# Design review: a minibinder for electron transfer flavoprotein subunit beta

The binder covers a surface where helices and loop segments meet on electron transfer flavoprotein subunit beta from Bacteria division WOR-3. Leucine and methionine side chains form a nonpolar patch there, with lysines and a tyrosine nearby. All structures and binding effects described here are computed predictions, and none is a measurement.

Target sequence, which may be one domain of the protein: MKIAVCLKQVPSTETKVRINTQDGRVDLSEVEWVINPYDEYAIETALRLREAHPGTTVTAVTYGPERARTALKTALAMGCDEAAHVCDEAAADAGWLDRGRVLAAALTGQGPFELVLCGKQAVDDDLAAVPQALARFLDWPHVAVVPAVELDAEAGQVTCRREVEGATEIVKVPLPCLVTIQKGAYEPRYPTLKGMMAAKRKEIPVLAPGDADRAPTPEVIAETLPPGRKPGRRLEGEPAEAAGELVRLLTEDAKVL

Starting minibinder, 63 residues: MKAKDVIANGRFKAELTEDGKKIILTDINGDTMTLDLKSKVEPNKEVYLDDDLADLIKIRLRE

This is the structural model for those sequences.
């Protein structure tokens, strides 16, 4: 079985945002870049599923600029088998819909995957929009905000358990499917020296986003907003605060409709 | 002068070799690795590794 984990490199939540006094833009030179913490829980979930199901492989995938390669190396050092990088400097400015489209095309080209795991949201975006868009572009069932996943490879399904208002909800979903992981039963494992040496020897294929862009269905865009009615909004900077503001604005526009 | 902590989260124990040219790392499992330095180690400065692993580990000498 092939499992993919989508991860995003984000600024550390303890990074102080500074403005360059000469041009008024956000100064990124002292930013610490990390794997989105929610995505670390998705990685750990995938690794535990592999341990429980012999013959399973875990592939870490990201859409990001060249610097995001280090996040993939960290995932390999945690124990992922493979990685793939859709490398694009424009990814830092990409919205959640475009990210979902690019990731879906990449997963289709690198597949077939039977299970895709994501963190429930990025720390720079509290709306969890990327996994939802990804599932729609893949045309796969999606189970959100799950602390634990059980895989029944023989039955071709997953069982997800989540807590809702004093009860446990059990959801069974056929493969292929996408599941978003919240902070769950297990803390993410740390990279080991042995894992880091293994990661050093592994190749990370670099994919062009142009090929990824050729897979998306156009119907998703037509269902969201009328074209041309919203003049471009300028968002300053692209660190965590700017990404969060973009998602918030899109949500408010949808309410007005 | 000895480097003890790794900036990335304090999970590695770090020791400078007697010749000052290498760092010995020990992980939580007790496994060890010896890495080359690019330059002499200086107090309160980042340690620069001569190894592809420099992308994954930052080391700073103890204050």

In the starting model, binder Phe12, Leu25 and Met33 gather around target Leu193, while binder Asp27 hydrogen bonds to its backbone. Binder Phe12, Leu53, Leu56 and Ile57 meet target Met196. Each trial is compared with the parent sequence, meaning the best design up to that point.

## Target Leu193 and the loop before it

Trial 1 combines p.Asp27Gly and p.Asp51Met, and predicted affinity is lower. In the parent sequence, binder Asp27 both touches and hydrogen bonds to target Leu193, whereas binder Asp51 has no steady partner. The variant cannot be placed with confidence, so its contacts are unknown. Losing the Asp27 carboxylate is a plausible cause, although the two substitutions are not separated.

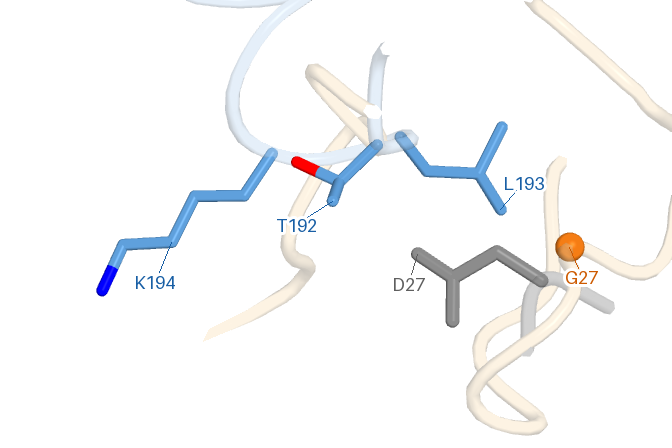
Substitution p.Asp27Gly is overlaid on the parent pose near target Thr192, Leu193 and Lys194, with the old side chain gray, the new residue orange and the target blue. Each close-up shows one of several predicted models, with close polar atoms joined by dashes; only those that persist from model to model count as bonds in the text.

Trial 2 introduces p.Gly10Gln, p.Arg11Gly and p.Glu46Lys, a set computed to be favorable. Binder Arg11 gives up its hydrogen bond and packing with target Tyr190, which Gly11 only grazes. Binder Gln10 now rests against target Pro191, and binder Lys46 brushes target Glu30, a better charge match than glutamate. The pose shifts, adding a hydrogen bond from binder Asn9 to target Glu32 and loosening binder Leu53 from target Met196. No single substitution can take the credit, and all three enter the parent sequence.

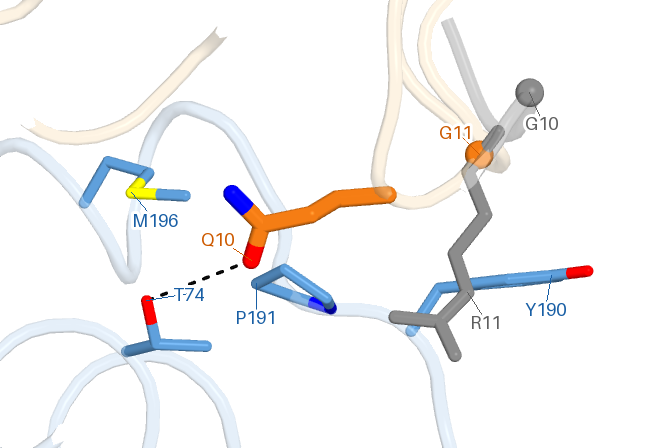
Substitutions p.Gly10Gln and p.Arg11Gly appear with target Thr74, Tyr190, Pro191 and Met196, the old binder overlaid on the new pose.

## The nonpolar patch and its borders

Trial 3 pairs p.Met33Leu with p.Leu56Trp, and the variant is far less likely to bind, by the model. Binder Met33 had lain against target Leu193 and Met197, and binder Leu56 against target Thr70, Lys73 and Met196. No reliable pose emerges. Tryptophan may be too bulky for its site, or leucine may lack the reach of Met33.

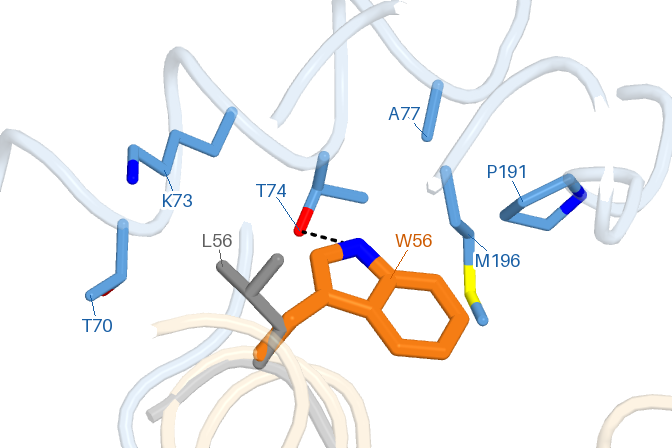
Substitution p.Leu56Trp is shown among target Thr70, Lys73, Thr74, Ala77, Pro191 and Met196.

In trial 4, p.Gly11Thr alone gives much lower predicted affinity. Binder Gly11 hardly meets target Tyr190, and the variant's placement is uncertain, so contacts do not explain the drop. The loop may need a backbone shape that glycine permits and beta-branched threonine resists. The starting design accommodates arginine here, but with a glycine next door.

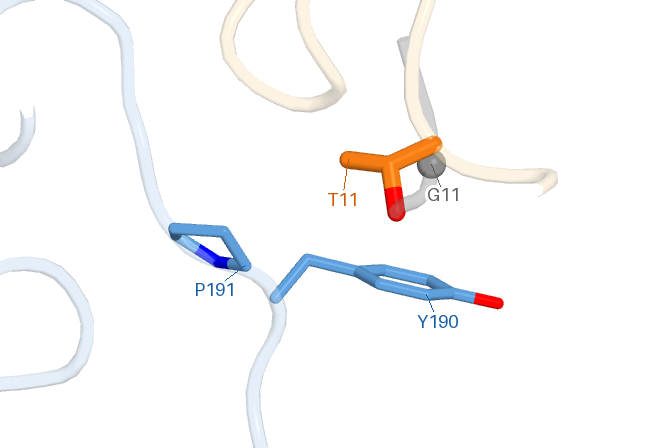
Substitution p.Gly11Thr is overlaid on the parent pose beside target Tyr190 and Pro191.

Trial 5, p.Asp27Leu, is computed to be strongly unfavorable. From the binder's third strand, Asp27 contacts target Thr192 and Leu193 and hydrogen bonds to the Leu193 backbone. With leucine, the model finds no dependable arrangement. Backbone NH groups near the start of a helix often lack partners, and aspartate suits them well. Leucine has a similar shape but no acceptor, which suggests that the hydrogen bond matters.

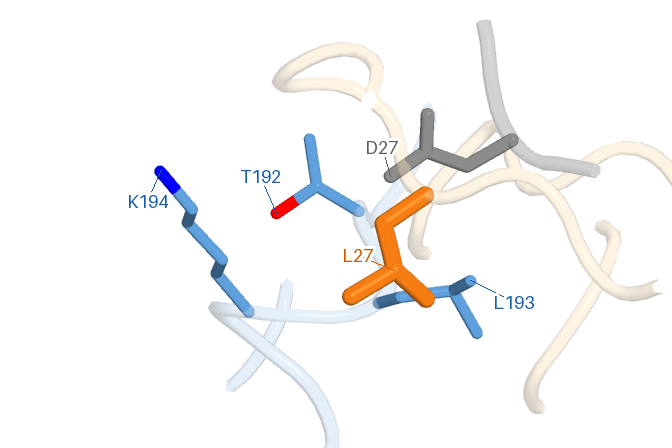
Substitution p.Asp27Leu is overlaid on the parent pose with target Thr192, Leu193 and Lys194.

Trial 6 applies p.Gln10Gly, p.Gly11Arg and p.Lys46Asp, and predicted affinity is lower. The pose shifts and binder Arg11 again lies against target Tyr190, without its original hydrogen bond. Binder positions 10 and 12 lose target Pro191, binder Asn9 loses its bond to target Glu32, and binder Asp46 has no steady contact. This near reversal of trial 2 supports that set of substitutions as a group.

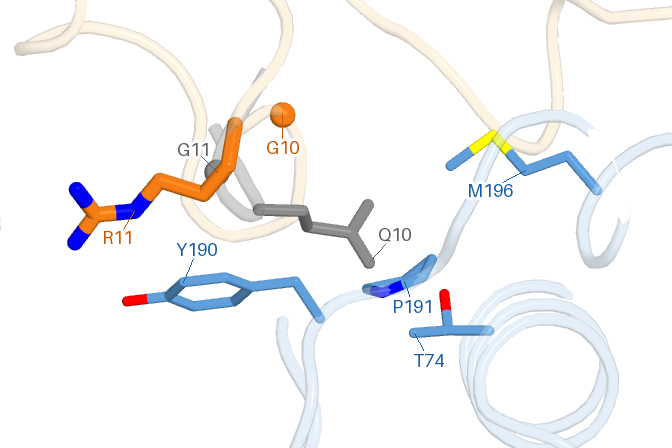
Substitutions p.Gln10Gly and p.Gly11Arg are shown with target Thr74, Tyr190, Pro191 and Met196.

With p.Phe12Tyr, p.Asp31Tyr and p.Ile57Met, trial 7 is much less likely to bind, by the model. In the parent sequence, binder Phe12 nestles among target Pro191, Thr192, Leu193 and Met196. Binder Asp31 skims target Leu193 and Lys194, and binder Ile57 touches target Met196. The variant has no trustworthy pose. Burying a hydroxyl at position 12 could be costly, but either other substitution may contribute.

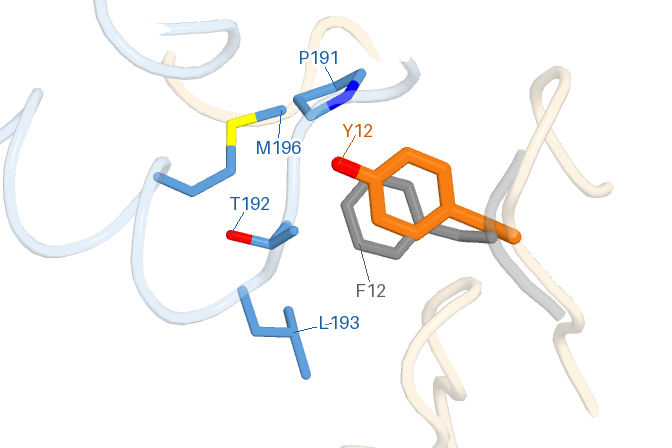
Substitution p.Phe12Tyr is overlaid on the parent pose among target Pro191, Thr192, Leu193 and Met196.

Trial 8 tests p.Asp27Tyr, and predicted affinity is far lower. The model cannot settle on a complex. Tyrosine can form hydrogen bonds, but its hydroxyl probably sits too far out to meet the target Leu193 backbone as the compact aspartate does.

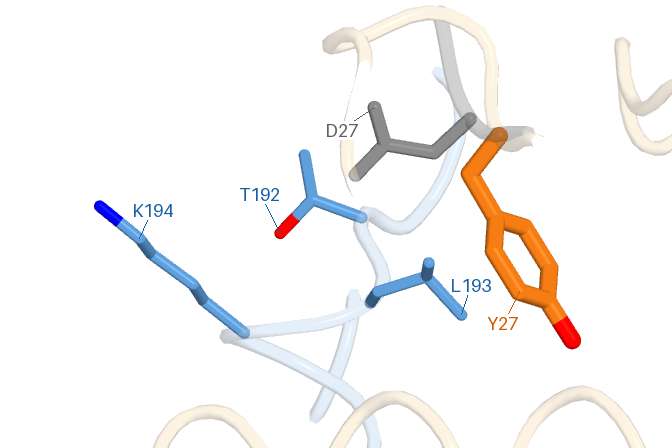
Substitution p.Asp27Tyr is overlaid on the parent pose beside target Thr192, Leu193 and Lys194.

Trial 9 brings together p.Asn9Asp, p.Gln10Val and p.Leu53Asp, and is computed to be highly unfavorable. Beforehand, binder Asn9 bonds to target Glu32, binder Gln10 meets target Pro191, and binder Leu53 lightly touches target Met196 and Lys200. The new contacts cannot be read with confidence. Asp9 might repel the target glutamate, valine might constrain the loop, and Asp53 would bring charge to the nonpolar patch.

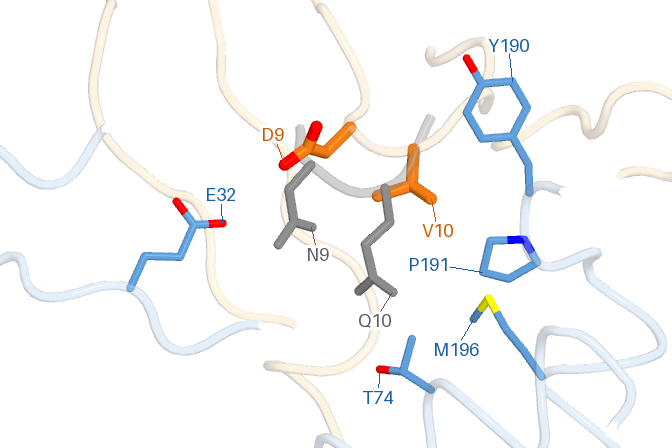
Substitutions p.Gln10Val and p.Asn9Asp appear with target Glu32, Thr74, Tyr190, Pro191 and Met196.

In trial 10, p.Gly11Pro, p.Met33Tyr and p.Asp51Gly lower predicted affinity sharply. No convincing pose remains. Proline restricts the backbone where binder Gly11 passes target Tyr190, and tyrosine replaces a flexible chain against target Leu193 and Met197. Glycine also removes the carboxylate with which binder Asp51 now forms a salt bridge to target Lys200. Any of these could account for the result.

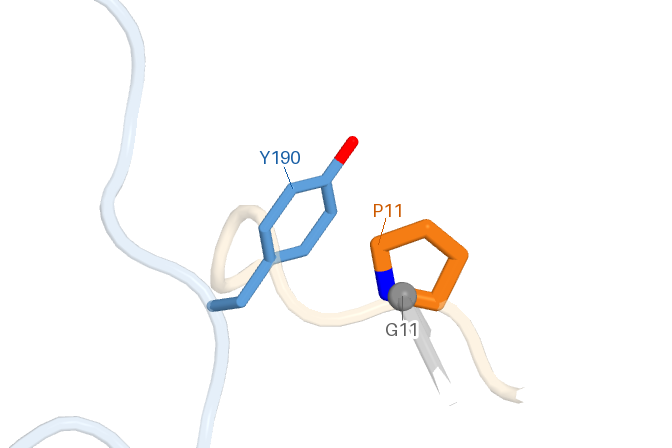
Substitution p.Gly11Pro is overlaid on the parent pose next to target Tyr190.

Trial 11 carries p.Leu25Arg, p.Asp27Asn and p.Asp52Glu, and the model rates it far less likely to bind. In the parent sequence, binder Leu25 just reaches target Leu193 and binder Asp52 lies against target Lys200. The variant's position is unresolved. Arginine may be unwelcome beside the target leucine, and neutral asparagine may hold its backbone less well than aspartate, though asparagine is not tested alone.

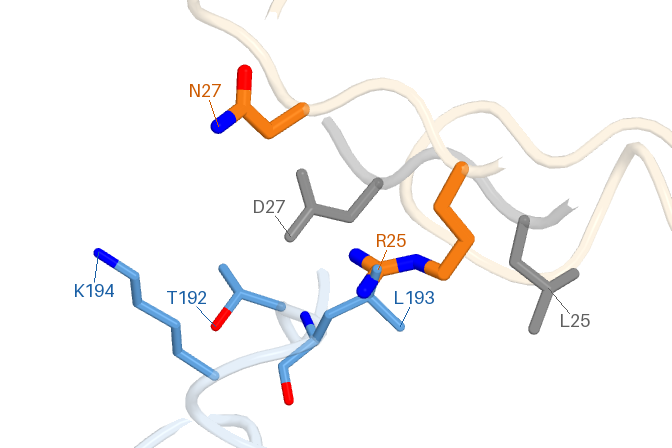
Substitutions p.Asp27Asn and p.Leu25Arg are overlaid on the parent pose near target Thr192, Leu193 and Lys194.

Trial 12, p.Phe12His, is computed to be unfavorable. The phenyl ring had contacted target Pro191, Thr192, Leu193 and Met196, and the histidine variant cannot be reliably positioned. Histidine is smaller and more polar, so the site appears to prefer a fully nonpolar ring, a reading that also fits trial 7.

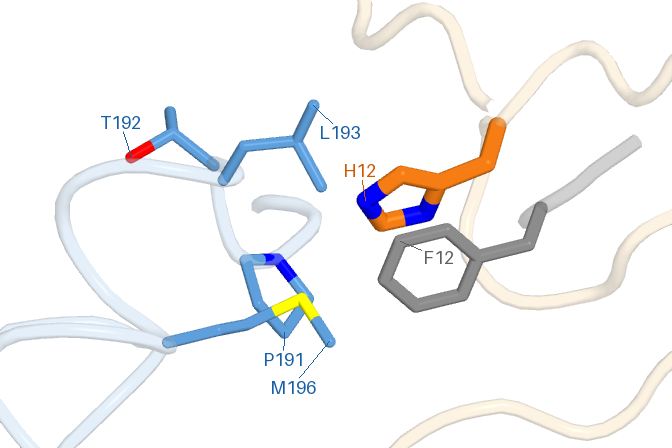
Substitution p.Phe12His is shown with target Pro191, Thr192, Leu193 and Met196.

## The acidic loop at target Glu30 and Glu32

Trial 13 combines p.Asn44Gly and p.Lys58Thr, and predicted affinity is higher. Binder Thr58 settles against target Glu32, which lysine had only grazed. Binder Gly44 lightly meets target Arg18 and Glu30, where asparagine had no steady contact. Elsewhere, binder Lys46 gains hydrogen bonds to the backbone of target Ser29 and Val31, binder Leu53 regains its packing with target Met196, and binder Phe12 loses target Thr192. Glycine may let its loop approach more closely, but the two effects are not isolated. Both substitutions join the parent sequence.

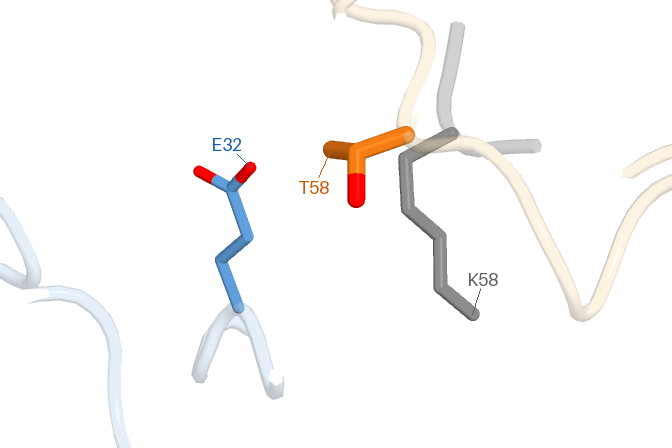
Substitution p.Lys58Thr is shown beside target Glu32.

## The helices bearing target Lys73 and Met196, and the periphery

In trial 14, p.Leu56Met makes the design more likely to bind, by the model. Methionine keeps leucine's contacts with target Thr70, Lys73 and Met196 and extends to Thr74, Ala77 and Pro191. Binder Gln10 gains a hydrogen bond to target Thr74, and binder Asp55 a salt bridge to target Lys73. The longer, unbranched chain seems to fit between the helices, where the rigid tryptophan of trial 3 may not. This substitution is carried forward.

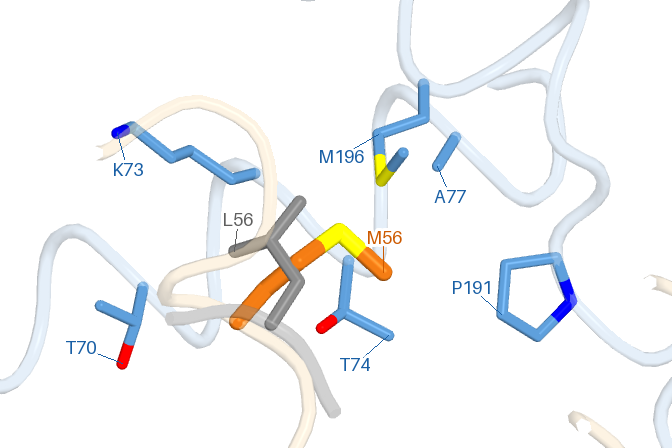
Substitution p.Leu56Met appears among target Thr70, Lys73, Thr74, Ala77, Pro191 and Met196.

Trial 15 pairs p.Pro43Asp with p.Ile57Met and is computed to be strongly unfavorable. Binder position 57 touches target Met196 with either side chain. Binder Pro43 had no steady contact, but Asp43 places negative charge near target Glu30. Binder Gln10 and Lys46 lose their hydrogen bonds to target Thr74 and Ser29 respectively, and binder Asn9 loses packing with target Glu32, although binder Phe12 regains target Thr192. Repulsion or the loss of proline's rigidity may disturb the loop, and a cost from Met57 remains possible.

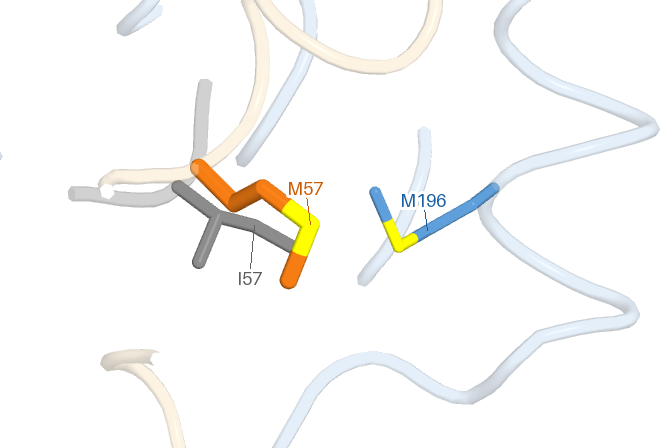
Substitution p.Ile57Met is shown next to target Met196.

Trial 16 makes p.Ile23Val, p.Asp50Glu and p.Leu53Ile, leaving predicted affinity about the same. Binder positions 23 and 50 have no steady target contact before or after. Binder Ile53 keeps target Met196 and trades Lys200 for Met197. Binder Asp52 gains a salt bridge to target Lys200, while binder Phe12 and Lys45 pick up target Thr192 and Glu30. In return, binder Gln10 loses its bond to target Thr74, and binder Asn9 and Met56 lose packing with target Glu32 and Thr70. These changes appear to cancel, and the parent sequence stands.

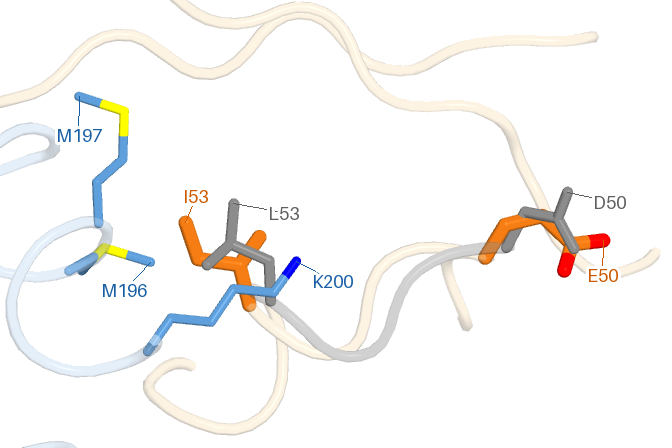
Substitutions p.Leu53Ile and p.Asp50Glu appear with target Met196, Met197 and Lys200.

With p.Glu18Asp and p.Pro43Asp, trial 17 is less likely to bind, by the model. Neither position steadily touches the target in either design, so direct contacts offer no explanation. Binder Gln10 and Lys46 again lose their bonds to target Thr74 and Ser29, and binder Leu53 leaves target Lys200. The overlap with trial 15 suggests that binder Pro43 supports the loop's shape, although it is never changed alone.

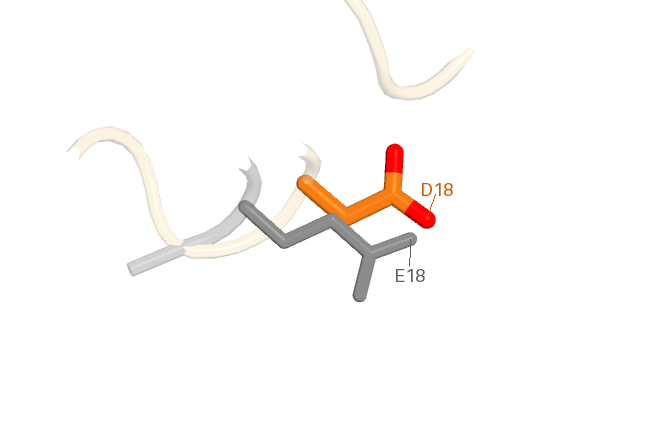
Substitution p.Glu18Asp is shown with no target residue close enough to draw.

## The whole interface

The best design is that of trial 14, with much higher predicted affinity than the start and a confidently modelled interface. It carries p.Gly10Gln, p.Arg11Gly, p.Asn44Gly, p.Glu46Lys, p.Leu56Met and p.Lys58Thr.

Final sequence: MKAKDVIANQGFKAELTEDGKKIILTDINGDTMTLDLKSKVEPGKKVYLDDDLADMITIRLRE

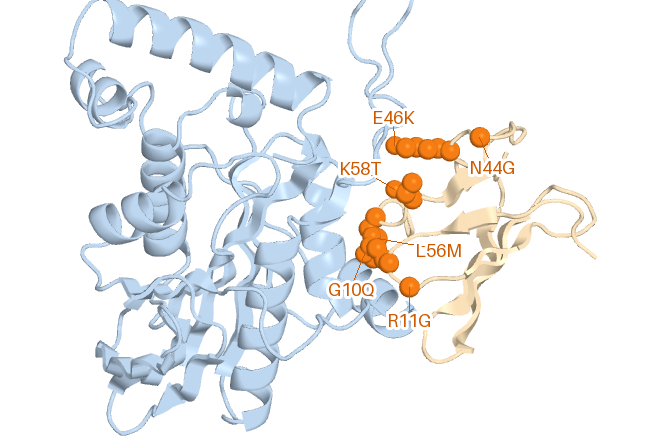
The final complex shows the target in pale blue, the binder in pale orange and the side chains that differ from the start as orange spheres.

The predictions favor nonpolar cover for target Pro191, Leu193, Met196 and Met197, supplied by binder Phe12, Met33, Leu53, Met56 and Ile57. Single substitutions give the clearest support to a nonpolar ring at binder position 12, a flexible methionine at 56, glycine at 11, and aspartate at 27 to meet the target Leu193 backbone. Position 53 appears to accept leucine or isoleucine.

Around this core, the model favors polar partners, although their individual worth is less certain. Binder Asn9 and Thr58 meet target Glu32, binder Lys46 bonds to the backbone of target Ser29 and Val31, and binder Gln10 reaches target Thr74. Binder Arg60 and Asp55 form salt bridges with target Glu30 and Lys73 respectively.

The predictions argue against replacing binder Asp27, making the ring at 12 more polar, or restricting the backbone at 11. On the weaker evidence of combined substitutions, they also discourage large aromatics at 33 and 56, new charges against the nonpolar patch, and acidic residues at binder positions 9, 43 and 46, near the target's own acidic loop.